Sequence changes in a minibinder against a phage tail fibre protein

The target was phage tail fibre protein N-terminal domain-containing protein.

Target sequence: MADQILTITTAYAREQMARARAEGSTLTKVVKMAFGSGGVDTEGKPLPLDGTEQALKAELLQKDISSFEFIAPATIRYVCSLAEAELAGKTINELALIDSAGKLTAIRTMTNKIKDADMEFIFEIDDIY

Starting binder: DYKFTIDGIEVPPVGKDKWAFVTFFDENGNEHTLSFKVNGMSIKEILKKAREEIQKFLEALAQ

The predicted pose of the binder on its target:
């Protein structure tokens, strides 16, 4: 089986970049990470993504980005954490980057992470241009 | 350095020691989980430690 790309830049984000370059429109800023529970198949395998996604399959929470870092000239690593009480009792298996207009700019699926009330989770998304 | 993708880090509360568990995929798509102590560490320090531990693990695996 061929491996799937776990993180993908959305068609919306790619279109926005193209319009910004051609028309001089303003590029929106990534401001939040979204967390969801619809990102795996019945066997718990992360679902493949094609970039046309406009929403997580089962969004649970959006939270402000904790930090970001350029790890390469065209790659930004975004970090967001969930506090002990946040999403307690939920399973998390999909993430997205959310811009200031509320749109998804990047999306990732992952294996099931069962969030208990007594643990903190830390997640990353590498946004590759 | 070896290539990998961090899937997520879980930091349960502890009594004496605080441990983090990092799940990551190596470049062949294989999933691994490692644990390491994180007492008194910030999120930034935990992420740095996670990458160091992953590199050591992958280096040892290759030998």

All structures, and all verdicts on whether a change strengthened, weakened or preserved binding, were computed rather than measured.

1. With F25L and R51I, the binder's predicted association with the target was on par with that of the starting design, which remained the current lead. In the binder's second strand, F25 had rested on target L6, whereas L25 rested on target I5. In the helix, R51 had formed a salt bridge with target E124 while lying against the like-charged target R77; I51 only grazed R77. Losing an attraction and a repulsion together may have evened out.

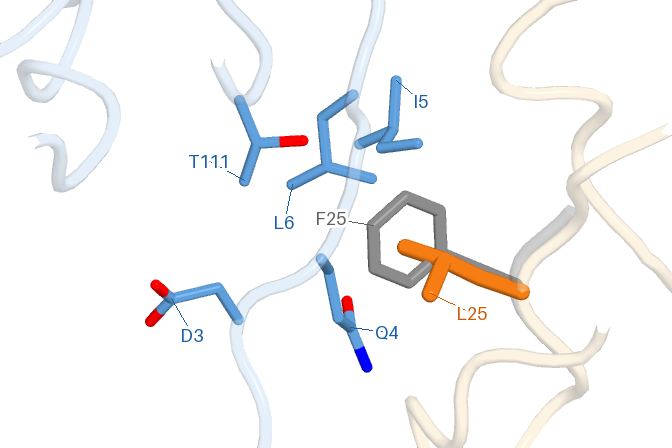
F25L near target D3, Q4, I5, L6 and T111, with the old side chain gray, the new one orange and target residues blue. Throughout, dashed lines are the polar contacts of just the one model drawn; the text goes by what most predictions agree on, which may be fewer bonds.

2. The modelled interaction between the target and the G29N mutant was essentially unaffected. This third-strand glycine had hardly reached target D3. Asparagine hydrogen-bonded to the backbone of target A2 and D3 and leaned on Q4, but these extra contacts at the target's N-terminus brought no clear benefit, and the change was dropped.

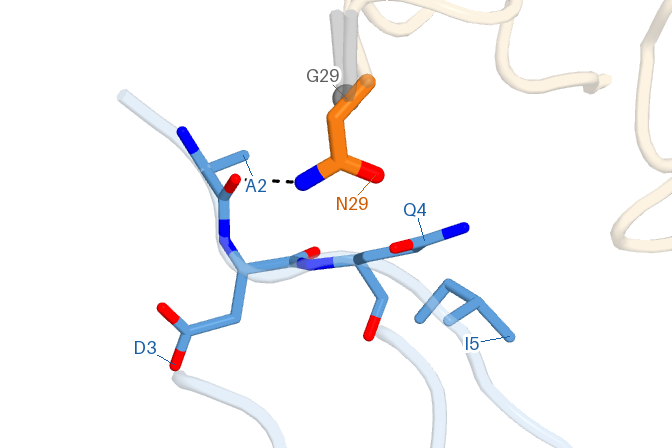
G29N beside target A2, D3, Q4 and I5.

3. As a result of D7E and E10M, both in the first strand, predicted affinity was neither gained nor lost. E7 kept the aspartate's backbone hydrogen bond to target R108, contact with M110 and salt bridge with K113, and also reached I5 and hydrogen-bonded to T111. M10 lay on target F121 as the glutamate had, while binder P12 lost contact with target M119. Neither change was kept.

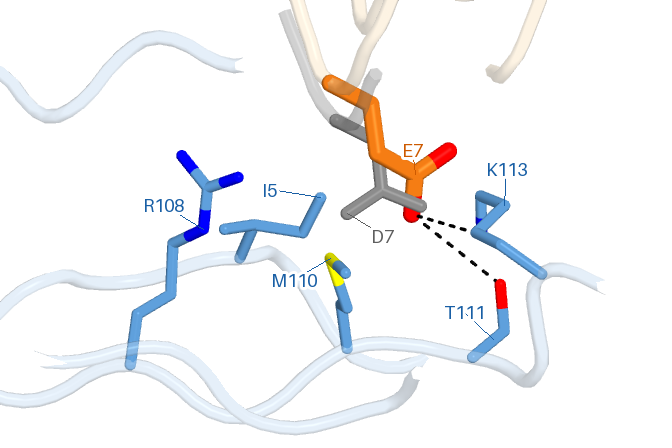
D7E with target I5, R108, M110, T111 and K113.

4. Relative to the current lead, R51Q was predicted to make a much poorer binder. The mutant could not be placed reliably on the target, so no new contacts could be read. Losing the salt bridge to target E124 seemed an insufficient explanation, since the mutant containing R51I had lost it without harm.

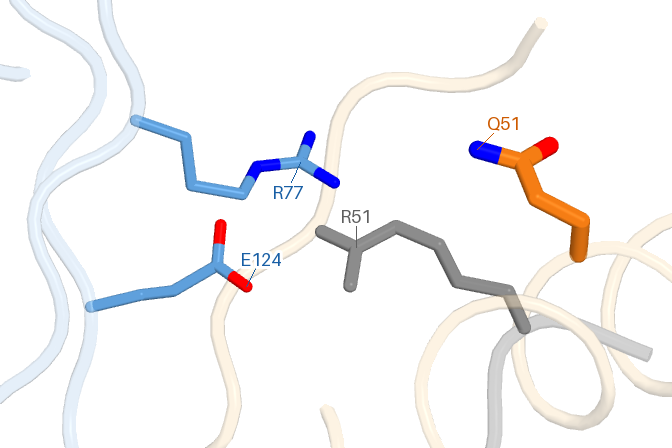
R51Q with target R77 and E124.

5. Mutant L47F was classed as affinity-lowering in the prediction. From the binder's helix, L47 had nestled against V79, I122 and E124 on the target's strands. No dependable binding arrangement emerged with phenylalanine; the rigid ring may have been too bulky for a spot that suited leucine.

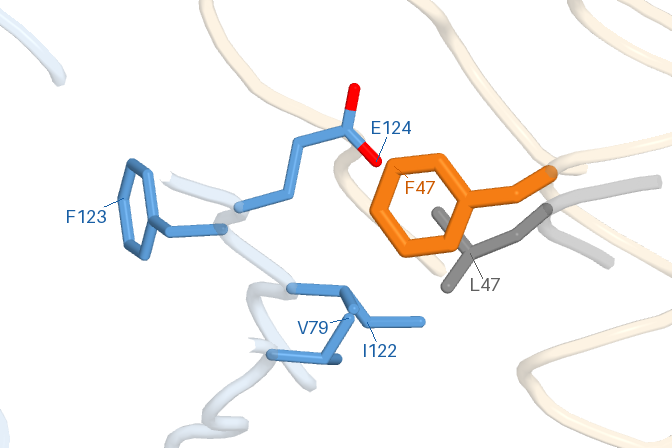
L47F among target V79, I122, F123 and E124.

6. For the binder carrying L47Y, the computed association was strongly disfavored relative to the current lead. Its position on the target was again uncertain. Tyrosine adds a hydroxyl to the ring, so a polar group near target V79 and I122 may have compounded a problem of size.

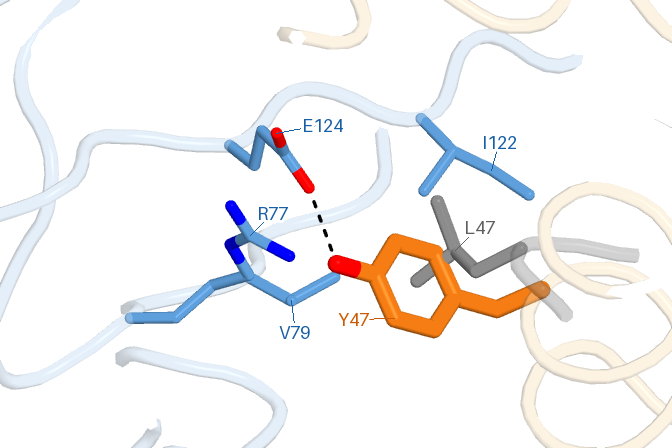
L47Y among target R77, V79, I122 and E124.

7. The predicted interaction with the R51L mutant was about unchanged, and the starting design stayed in the lead. Leucine gave up the salt bridge to target E124 and scarcely met target R77. Elsewhere, binder K18 gained salt bridges with target E84 and E120, while binder L47 left target I122. Position 51 thus appeared to tolerate aliphatic side chains better than glutamine.

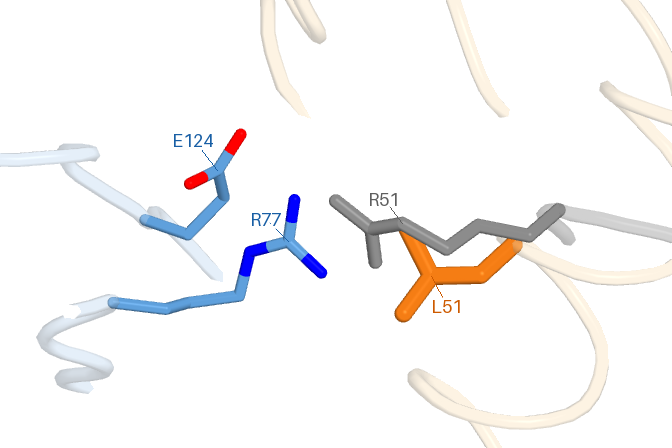
R51L with target R77 and E124.

8. With P12S and L47Y together, predicted affinity fell. Binder P12 had touched target M119 and L47 the patch around target V79, but the mutant gave no trustworthy complex for comparison. The loss agreed with that of L47Y alone, and the serine's part remained unclear.

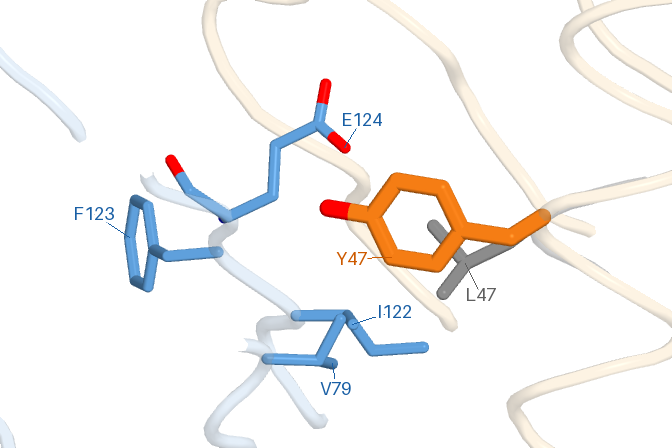
L47Y with target V79, I122, F123 and E124.

9. Compared with the current lead, G8I made a far better predicted binder. The first-strand glycine had only brushed target I122 and F123, whereas isoleucine packed against target K113, F121 and F123. It probably filled a vacant hydrophobic spot beside the aromatic rings, and its β-branched shape may also have steadied the strand that paired with the target. This mutant became the current lead.

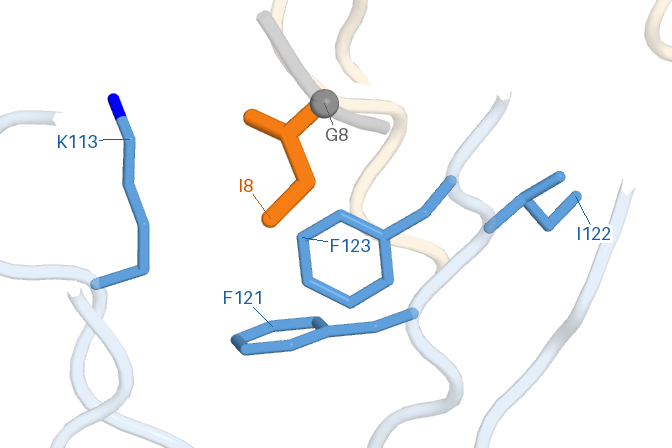
G8I with target K113, F121, I122 and F123.

10. Mutant D7E, built on the G8I lead, was predicted to be strongly affinity-lowering. The binder shifted: position 7 exchanged its bonds to target R108 and K113 for backbone pairing with target E124, putting its carboxylate near the acidic E124 and D126. Binder I8 lost target F121, and binder I9 no longer packed against target I122. The contacts did not reveal why one extra methylene prompted this move here but not in mutant 3.

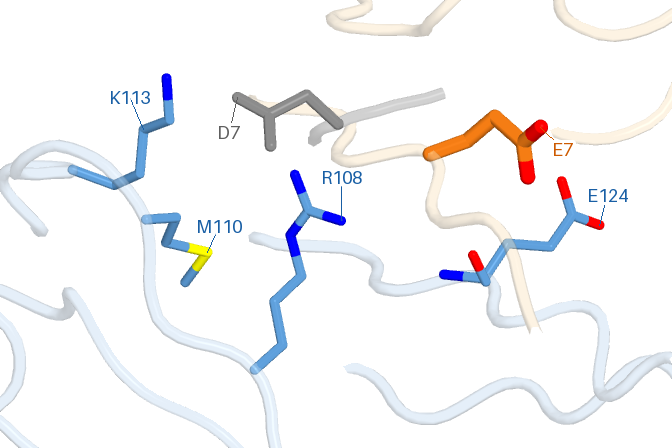
D7E with target R108, M110, K113 and E124.

11. For the binder carrying I6H and R51E, modelled association was much less favorable than for the current lead. H6 added a hydrogen bond to target E124, which I6 had simply lain against, and E51 formed a salt bridge with target R77 in place of arginine's bridge to E124. Both looked sensible locally, but the binder moved, losing the bridge from its D7 to target K113 and the packing of its I9 on target I122. Neither change could be blamed separately.

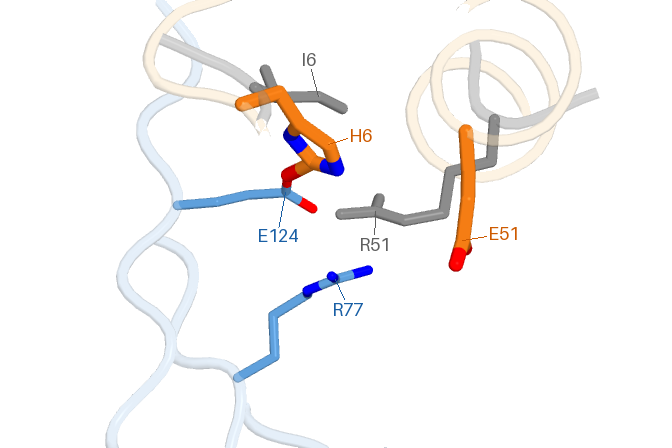
R51E and I6H with target R77 and E124.

12. When D7E was combined with P12V, the predicted interaction benefited, and this mutant became the current lead. E7 retained the backbone hydrogen bond to target R108 and the salt bridge with K113, and added packing against target L6, M110 and K113. V12 sat on target M119 as proline had; binder E10 also reached M119, and binder T5 and F25 met target L6. Since D7E alone had done badly on the same background, valine evidently altered its effect, perhaps by favoring a regular strand that stayed in register. P12V was not tried alone.

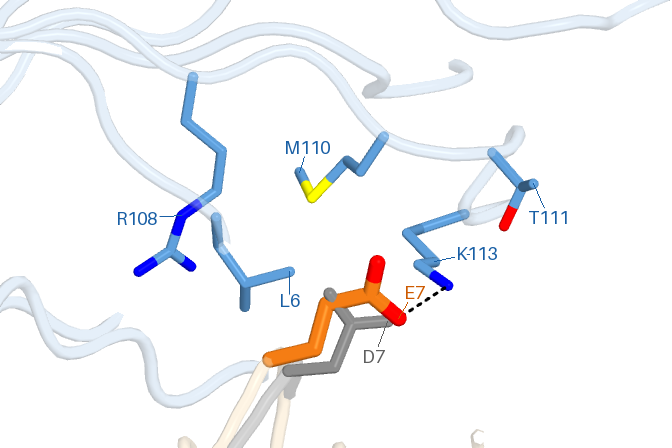
D7E with target L6, R108, M110, T111 and K113.

13. As a result of I6T and L47R, a great deal of predicted affinity was lost. R47 kept leucine's contacts with target V79 and I122 and bridged to E124, but T6 moved from target E124 to R108 as the binder shifted. Binder E7 lost its bond to R108 and ended up beside the like-charged E124. The new polar contacts apparently could not offset that displacement.

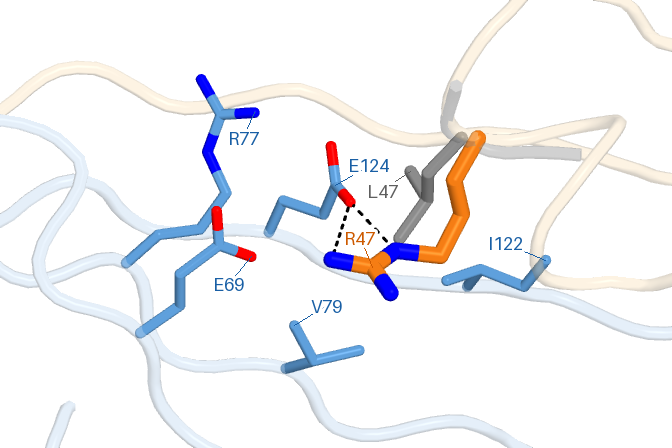
L47R with target E69, R77, V79, I122 and E124.

14. Against the current lead, E10L with L47H gave a poorer predicted binder. L10 held on to target F121 but lost M119, and H47 traded packing on target V79 and I122 for a hydrogen bond to E124. Binder T5, E7 and F25 also left target L6. Lost hydrophobic packing at position 47 was a plausible cause, though the changes were not separated.

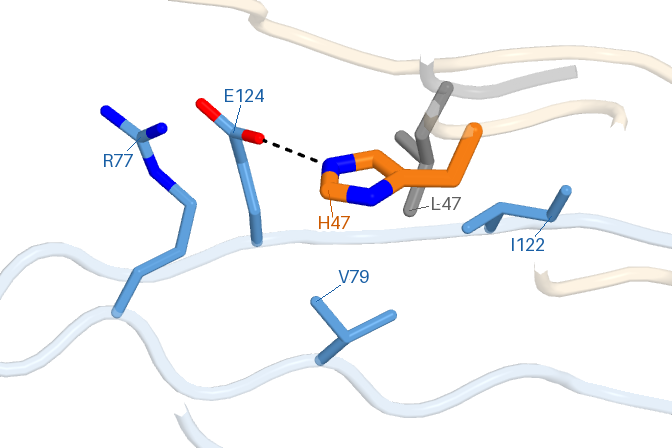
L47H with target R77, V79, I122 and E124.

15. Mutant E7R came out of the modelling as affinity-lowering. Glutamate had paired with target K113; in a shifted complex, arginine instead bridged to target E124 and D126, close to the positive R77. Binder I8 came away from target K113 and F121, so reversing the charge probably cost some of the packing that G8I had supplied.

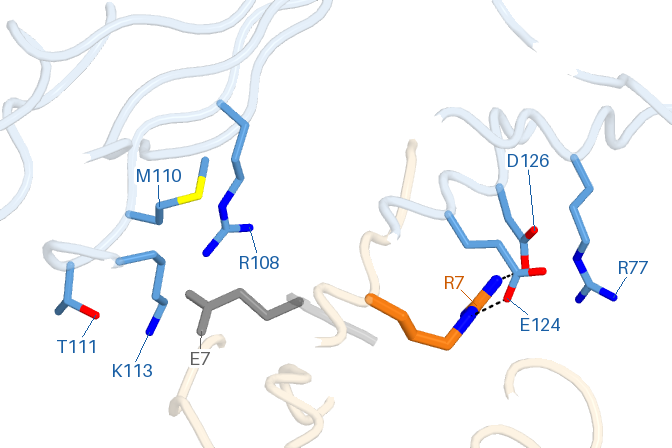
E7R with target R77, R108, K113, E124 and D126.

16. With I6F, the binder's computed association was heavily disfavored relative to the current lead. Phenylalanine still lay on target E124 and gained a backbone hydrogen bond to target R108, but binder E7 and F25 lost target L6, and binder I46 lost target I122. The larger ring may have loosened the surrounding fit.

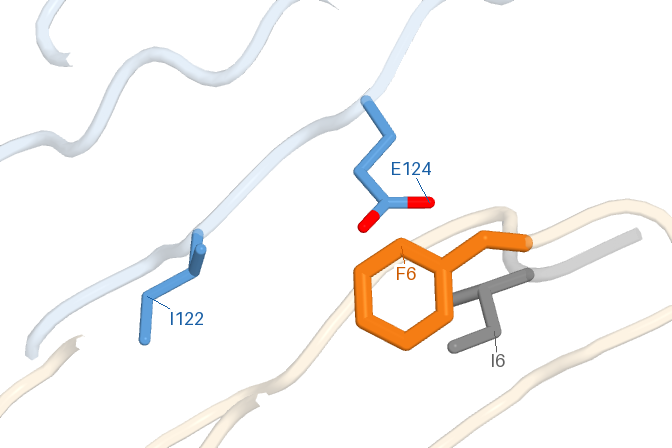
I6F with target I122 and E124.

17. The predicted interaction was largely unaffected in the I43V mutant. This helix position touched target I122 with either side chain, suggesting that isoleucine's extra methyl group mattered little. The current lead was retained.

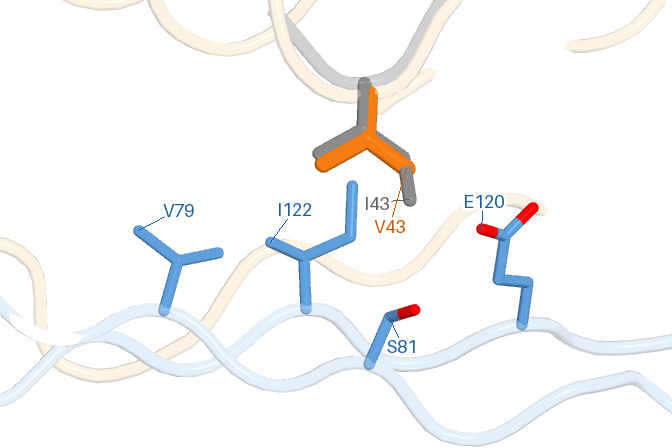
I43V with target V79, S81, E120 and I122.

The best design overall was mutant 12, carrying D7E, G8I and P12V. It was predicted to bind far better than the starting design, with a confidently modelled interface.

Final binder: DYKFTIEIIEVVPVGKDKWAFVTFFDENGNEHTLSFKVNGMSIKEILKKAREEIQKFLEALAQ

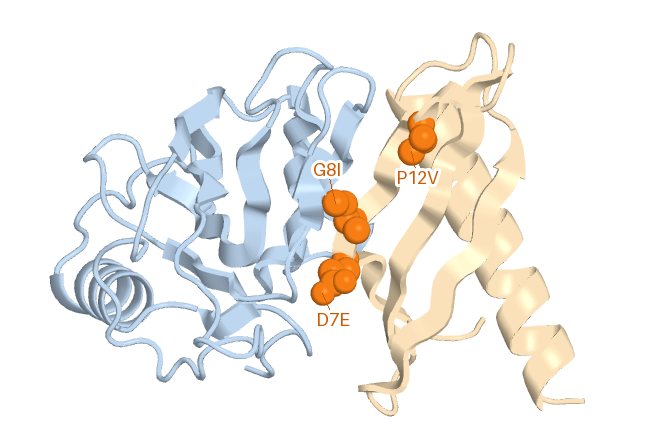
The final complex, with the target pale blue, the binder pale orange and the side chains from D7E, G8I and P12V as orange spheres.

The predictions favored a binder whose first strand paired with the target's, through backbone hydrogen bonds from binder I9 and V11 to target I122 and E120. The clearest gain came from a branched hydrophobic side chain at binder position 8, against target K113, F121 and F123. Position 7 suited an acid facing target K113, although glutamate improved on the lead only alongside V12, which lay on target M119. Isoleucine was preferred at position 6. In the helix, aliphatic residues at 43, 46 and 47 covered target I122, with L47 also on V79, while position 51 accepted arginine or an aliphatic residue.

The predictions argued against aromatic rings at binder positions 6 and 47, arginine at 7 and glutamine at 51. Polar residues at 6 and 47, and glutamate at 51, also appeared in weaker double mutants. New hydrogen bonds or salt bridges were no guarantee of better predicted binding, and every mutant that shifted the binder on the target fared worse.